# Changing an antibody against a DUF4314 protein

The target is a DUF4314 domain-containing protein from Eubacteriales: MNANQWNYRVQYARDHYPPGTRVRLLNMPDDPQPIPPGTTGTVLAVDDAGQLLMNWDNGRALSLLPGTDSFEVISRPKAKDVQRHKGEAR

Starting antibody Fv, with heavy (HC) and light (LC) chains each numbered sequentially: VH: EVQLVESGGGLVQPGRSLRLSCTASGFTLKNKLMDWVRQAPGKGLEWVAEILSLDGEVHTEYAESVKGRFTISRDDSKSIVYLQMNSLRTEDTALYYCTRSSATRGEAIPVQYMSVWGKGTTVTVSS VL: DIQMTQSPSSVSASVGDRVTITCRASQSISSFLNWYQQKPGKAPKLLIYKASSLRSGVPSRFSGSGSGTDFTLTISSLQPEDFASYFCQQVFSFPFTFGGGTKVEME

Here is the predicted structure of the unmutated complex.
Amino acid sequence: MNANQWNYRVQYARDHYPPGTRVRLLNMPDDPQPIPPGTTGTVLAVDDAGQLLMNWDNGRALSLLPGTDSFEVISRPKAKDVQRHKGEAR
Amino acid sequence: EVQLVESGGGLVQPGRSLRLSCTASGFTLKNKLMDWVRQAPGKGLEWVAEILSLDGEVHTEYAESVKGRFTISRDDSKSIVYLQMNSLRTEDTALYYCTRSSATRGEAIPVQYMSVWGKGTTVTVSS
Amino acid sequence: DIQMTQSPSSVSASVGDRVTITCRASQSISSFLNWYQQKPGKAPKLLIYKASSLRSGVPSRFSGSGSGTDFTLTISSLQPEDFASYFCQQVFSFPFTFGGGTKVEME
């Protein structure tokens, strides 16, 4: 594991892109079949590598890579919903 | 077309400062991993610094040889990455490259690689 | 820091030759290794990432292999445009260290 680099990225992604976060893709370089720019989707989870597991509105599930892909956050889940998920994870 | 263009290099005396700029075009800089890599004359490559900005939160990493003296920063609205170099030493003499990284997708641990490089800007630190 | 020992430092070869370049890491880096080509006066160019994955547009005469500590870049039949310096880079942990380079030059 690339502990120094990836621990920060995983922690950051989990803190800022919890399940339910809505995003718009701006650019996905170096992928042979990228999600088209402008597509919106919902974060389902952040995996142990800091990848955003996605439910794209066009039906695709290709992961979003913070630090490689360009995207913007449209909305985040309400604080109440986020706290409930954290409690259940215990 | 994707391009990175460095500027701001020059000849300076030890102890002085320079600020390098890296202008990105053909892609959106926001949320991209960006690095500085340097190459002393006739020598190999040395990683210098990395910056990641996610939703305005910034994380930086530095080579030990430059920590405390160099500061990497970015202005995504202007599509520019900066390297502020203070307390310059003769061993900082090099061609400085700006790079954009990508990573492998769908891996248990992504592998980062520097897929785009600028042409570099020369910094010479000499008495 | 992870040290990357690259060998040879230079090799003289002719067009058509098979050229092999090695990198050894001071500790296991799994497959977190990239290879770059640099021609005189030019920026480095990515050839191979994750030890063996060929970047799009790179000729199939280039191949990479290895995992753990020992890695190899092979040019199966050297072409005139392949005379250049080659660098490995580990991306397992900061600082991302490069090998010392291998200059492939015309015999």

All structures and binding outcomes here come from computation, not experiment.

## Mutant 1

Q: What does changing HC Ala103 to Met do?

A: Predicted affinity holds steady, so the starting design remains the current lead. Met keeps the backbone hydrogen bond to target Thr68 and reaches target Trp6, but HC Leu33 loses contact with target Arg9, perhaps offsetting the gain.

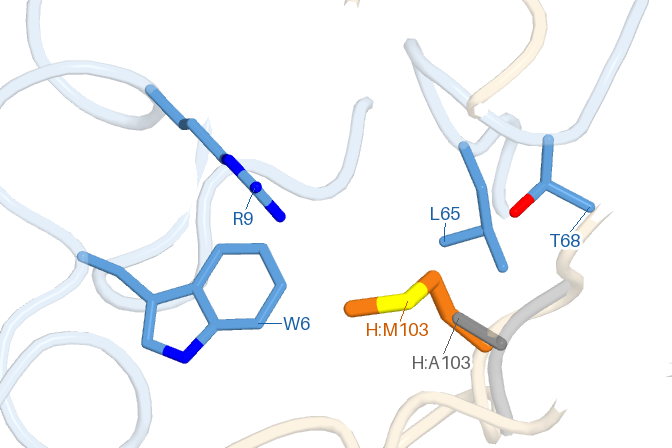
HC Ala103 to Met, with the old side chain gray, the new one orange, and target Trp6, Arg9, Leu65 and Thr68 blue. The close-ups each come from a single predicted structure, whose polar contacts are dashed; some don't hold up in repeat predictions, and the text doesn't count them.

## Mutant 2

Q: How does HC Glu57 to Trp fare with HC Ser102 to Asn?

A: The mutant scores about level with the current lead and is set aside. Trp adds target Tyr8 to the existing Tyr12 contact. Asn still hydrogen-bonds to target Asp30 and now rests against Pro29 and Thr68. The extra contacts bring no clear benefit.

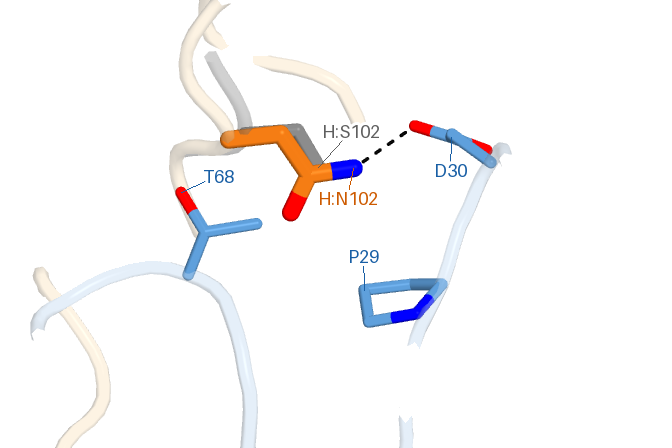
HC Ser102 to Asn, with target Pro29, Asp30 and Thr68.

## Mutant 3

Q: What about HC Thr28 to Ile plus HC Leu33 to Ile?

A: Predicted affinity is essentially unchanged, and neither is kept. HC Ile28 retains target Ser70 and adds Leu26. HC Ile33, like Leu, lies against target Arg9 and Gly67, exchanging one hydrocarbon for another.

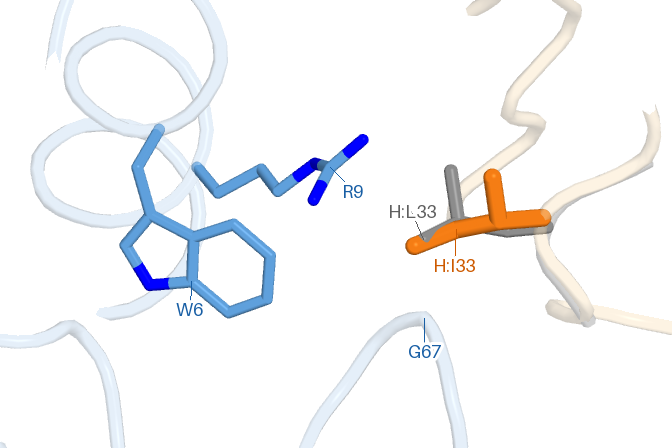
HC Leu33 to Ile, with target Trp6, Arg9 and Gly67.

## Mutant 4

Q: What follows from HC Leu33 to Glu with LC Phe94 to Leu?

A: Predicted affinity rises, and this mutant becomes the current lead. Glu keeps the backbone bond to target Gly67 and replaces packing against target Arg9 with a salt bridge, plausibly a better match for that positive charge. LC Leu94 touches target Gln5, as Phe did. Either change could contribute.

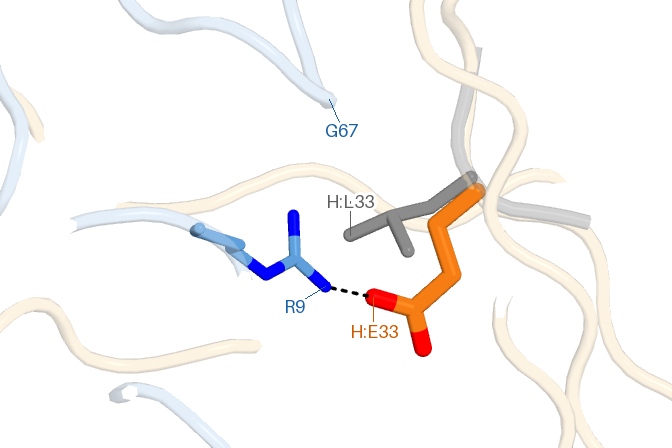
HC Leu33 to Glu, with target Arg9 and Gly67.

## Mutant 5

Q: How do HC Leu54 to Lys and HC Gly106 to Asp fare?

A: Predicted affinity falls. Leu lies against target Tyr12 and Pro66, whereas Lys finds no stable partner, suggesting that these rings prefer a nonpolar neighbor. Asp adds a hydrogen bond to target Ser63, but HC Thr28 and Lys30 lose their hold on target Ser70.

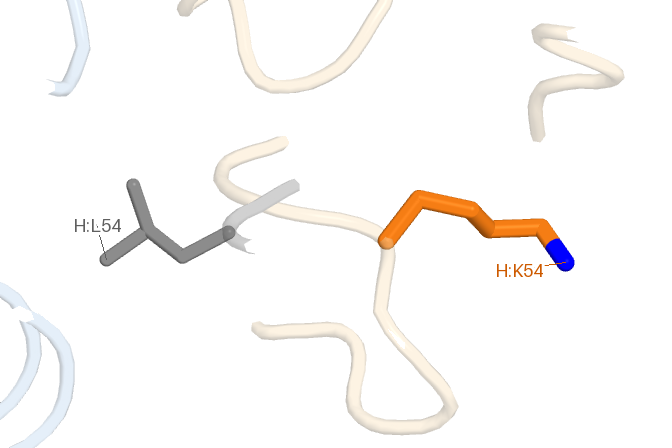
HC Leu54 to Lys, with the old binder laid onto the new pose and no target residue near enough to draw.

## Mutant 6

Q: What happens with HC Ala103 to Gln and LC Leu94 to Phe?

A: This mutant is less likely to bind, by the model. Gln touches target Leu65 but loses the backbone bond to Thr68. Phe adds target Asn2, while the HC Thr28 and Lys30 bonds to target Ser70 disappear. The two changes' effects cannot be separated here.

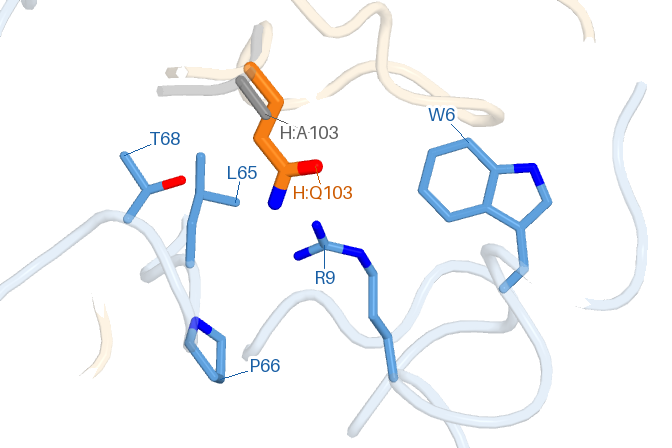
HC Ala103 to Gln, with target Trp6, Arg9, Leu65, Pro66 and Thr68.

## Mutant 7

Q: What do HC Arg105 to Val and HC Glu107 to Gln do?

A: The pair scores below the current lead. Arg forms salt bridges with target Asp31 and Asp69; short, uncharged Val only nestles against target Ser63, Leu64 and Leu65. Gln preserves the backbone bond to target Gln51, so the lost bridges seem the likelier cause. The same target Ser70 contacts also go.

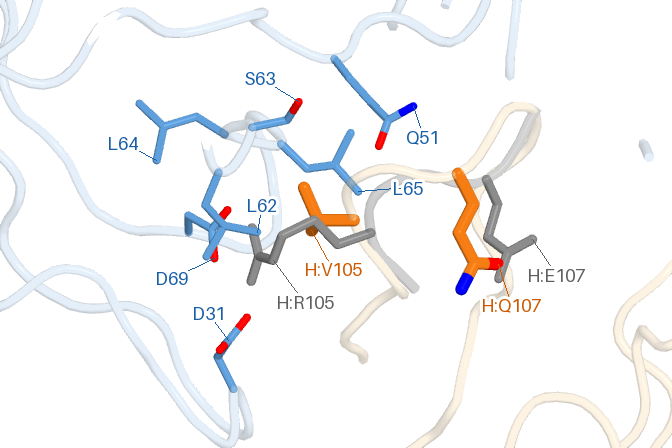
HC Arg105 to Val and Glu107 to Gln, with target Asp31, Gln51, Ser63, Leu65 and Asp69.

## Mutant 8

Q: What does LC Leu94 to Phe do alone?

A: Predicted affinity decreases, supporting a role for Leu in mutant 4. Both side chains touch target Gln5, so local contacts do not explain the difference. The target Ser70 contacts vanish again, but their loss across unrelated mutants says little about Phe itself.

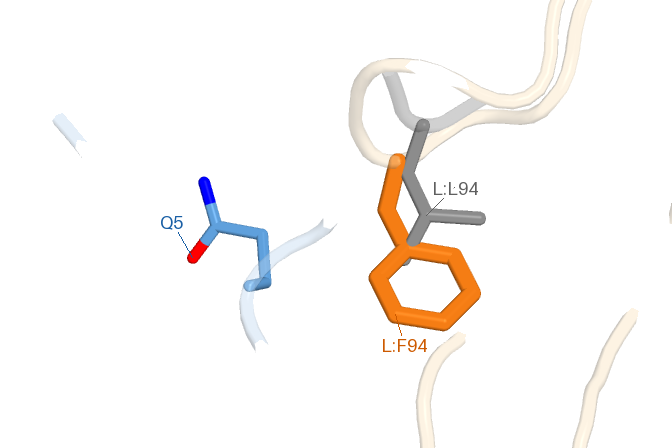
LC Leu94 to Phe, with target Gln5.

## Mutant 9

Q: How about HC Ser101 to Ala with HC Ser115 to Met?

A: The mutant scores above the current lead and replaces it. Ala, like Ser, only grazes target Gly67. Met trades a hydrogen bond to target Asp30 for packing, and LC Arg55 loses its salt bridge to that residue. Elsewhere, HC Thr28 gains target Asn27, HC Asn31 gains target Ser70, and LC Leu94 leaves target Gln5. The interface may settle differently, but neither change can be credited alone.

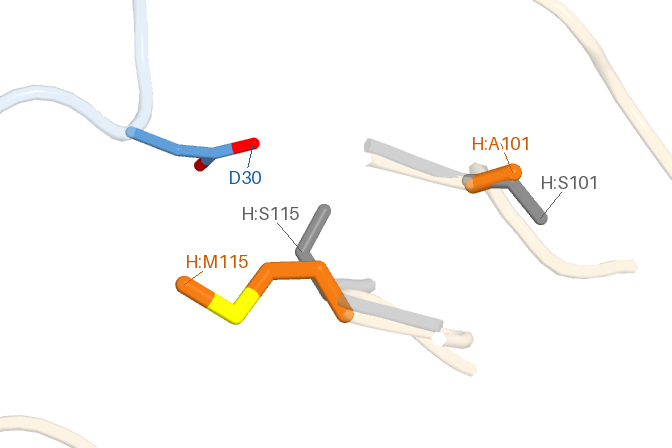
HC Ser115 to Met and Ser101 to Ala, with target Asp30.

## Mutant 10

Q: What is the effect of HC Asp55 to Thr?

A: By the model, binding becomes less likely. Thr keeps the hydrogen bond to target Tyr17 but loses the packing there and the salt bridge to target Arg76. The negative charge probably matters.

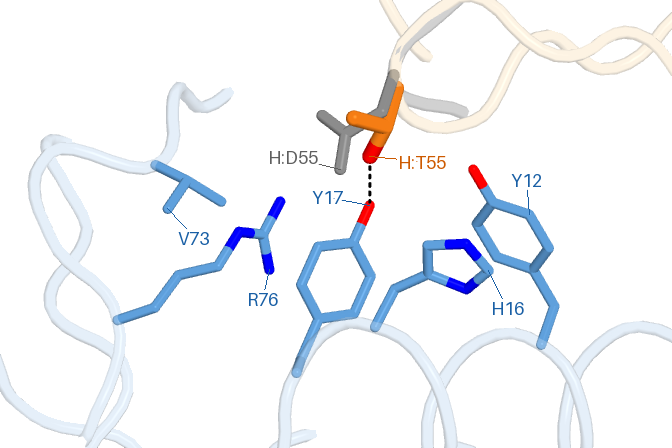
HC Asp55 to Thr, with target Tyr12, Tyr17 and Arg76.

## Mutant 11

Q: What comes of HC Thr104 to Tyr with HC Arg105 to Ile?

A: Predicted affinity falls sharply. The model cannot place this mutant reliably, so its contacts are unknown. Ile cannot replace Arg's salt bridges, and bulky Tyr may fit poorly where Thr only brushes target Leu65.

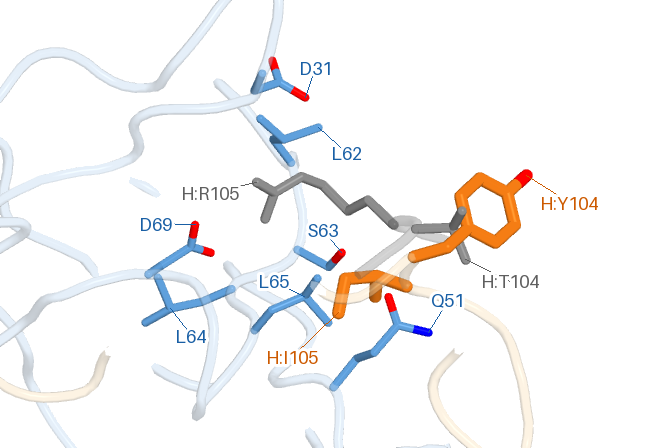
HC Arg105 to Ile and Thr104 to Tyr, laid onto the earlier design's pose, with target Asp31, Leu65 and Asp69.

## Mutant 12

Q: How does HC Lys32 to Gln fare with HC Glu33 to Leu?

A: It scores below the current lead. Gln hydrogen-bonds to target Ser70 and Thr68 but gives up Lys's contacts with target Asn27 and Pro29. Leu forfeits the salt bridge to target Arg9, which now hydrogen-bonds to HC Gln112. Either loss could be responsible.

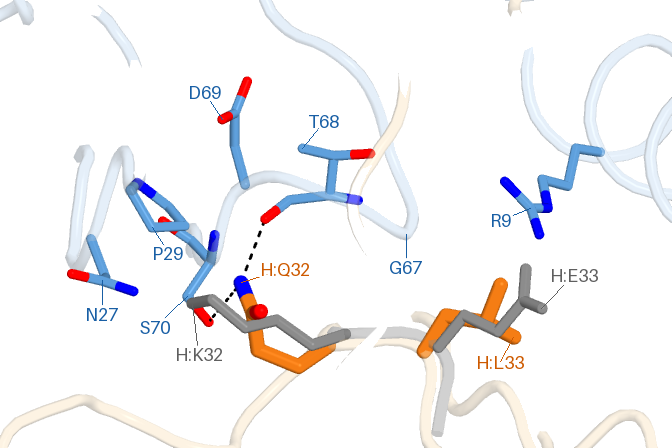
HC Lys32 to Gln and Glu33 to Leu, with target Arg9, Asn27, Pro29 and Ser70.

## Mutant 13

Q: What about HC His59 to Met plus HC Arg105 to Trp?

A: The mutant is far less likely to bind, by the model, and has no trustworthy pose. In the current lead, His touches target Tyr8 and Arg bridges target Asp31 and Asp69. Losing Arg is the common thread with mutants 7 and 11, although it never changes alone.

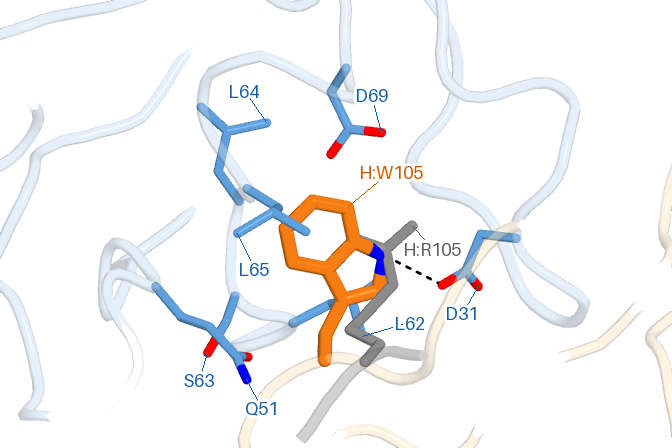
HC Arg105 to Trp, with target Asp31, Leu62, Leu65 and Asp69.

## Mutant 14

Q: What do HC Glu33 to Ile and HC Asp55 to Glu do?

A: Predicted affinity decreases. HC Glu55 preserves the bonds to target Tyr17 and Arg76 and also touches Tyr12. HC Ile33 loses the salt bridge to target Arg9, the likelier cause and an echo of mutant 12.

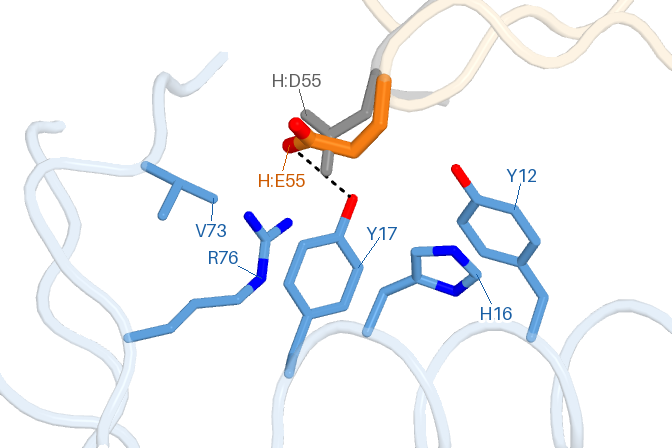
HC Asp55 to Glu, with target Tyr12, Tyr17 and Arg76.

## Mutant 15

Q: What happens with HC Lys30 to Gln?

A: It scores about the same, and the current lead stays. Contact with target Leu26 goes, but the bond to target Ser70 comes from the backbone and survives, which may explain the tolerance.

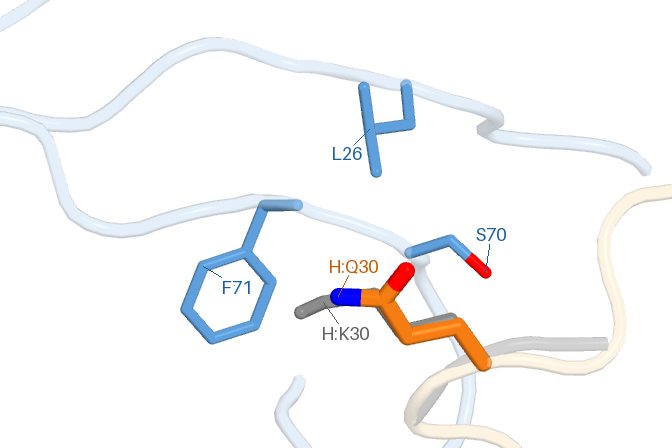
HC Lys30 to Gln, with target Leu26, Ser70 and Phe71.

## Mutant 16

Q: What is the effect of HC Thr28 to Pro?

A: Predicted affinity increases, making this the current lead. Pro keeps Thr's contacts with target Asn27 and Ser70. Elsewhere, HC Lys32 gains a hydrogen bond to target Thr68, and HC Asp55 gains one to target Tyr12. Proline restricts the backbone and may steady the first HC binding loop in a way that Ile, in mutant 3, cannot.

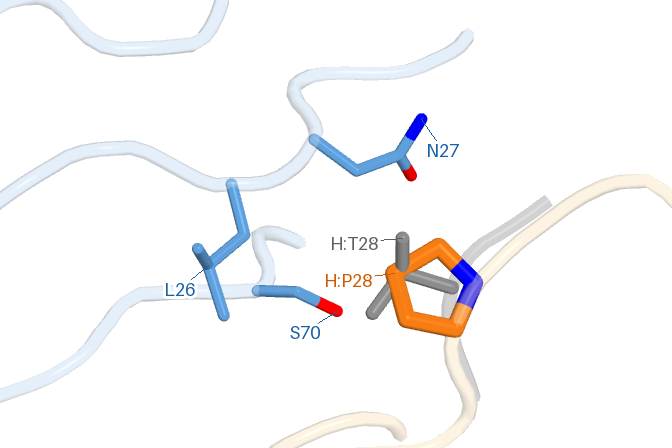
HC Thr28 to Pro, with target Leu26, Asn27 and Ser70.

## Mutant 17

Q: How does HC Glu107 to Ser fare?

A: Predicted affinity barely moves, and the change is not kept. Both residues bond to target Gln51 through their backbone, so the side chain seems to matter little.

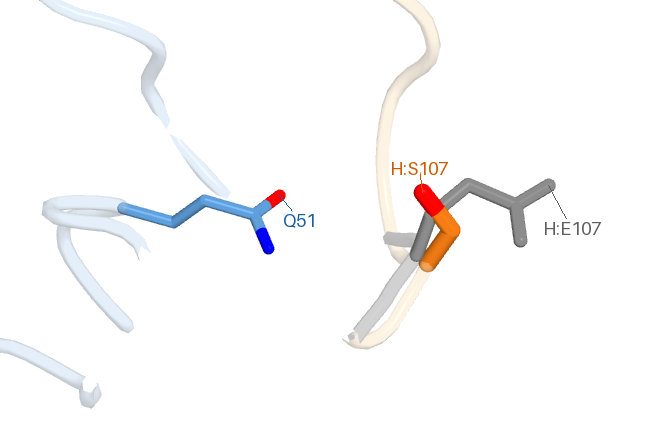
HC Glu107 to Ser, with target Gln51.

## What this target wants from a binder

Mutant 16 is the best design overall, with predicted affinity far above the start. It carries HC Thr28 to Pro, Leu33 to Glu, Ser101 to Ala and Ser115 to Met, plus LC Phe94 to Leu.

Its sequence: VH: EVQLVESGGGLVQPGRSLRLSCTASGFPLKNKEMDWVRQAPGKGLEWVAEILSLDGEVHTEYAESVKGRFTISRDDSKSIVYLQMNSLRTEDTALYYCTRASATRGEAIPVQYMMVWGKGTTVTVSS VL: DIQMTQSPSSVSASVGDRVTITCRASQSISSFLNWYQQKPGKAPKLLIYKASSLRSGVPSRFSGSGSGTDFTLTISSLQPEDFASYFCQQVFSLPFTFGGGTKVEME

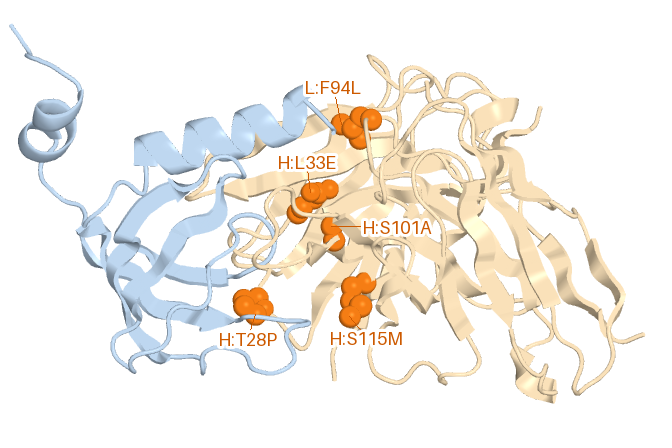
The final complex, with the target pale blue, the binder pale orange, and side chains that differ from the start as orange spheres.

The predictions favor an HC-dominated interface with matched charges: HC Arg105 against target Asp31 and Asp69, HC Glu33 against target Arg9, and an acidic residue at HC 55 against target Arg76. Only the last is tested by a single change.

They also favor Pro at HC 28, Leu over Phe at LC 94, and HC Ala101 and Met115 as a pair. Paired changes suggest keeping nonpolar HC Leu54 against target Tyr12 and Pro66, and HC Lys32 beside target Asn27 and Pro29. HC 30 and 107, which bond through their backbones, tolerate the polar replacements tested singly.

By the model, the things to avoid are trading the three charged anchors for uncharged side chains, especially HC Arg105, and adding bulk merely to touch more of the target.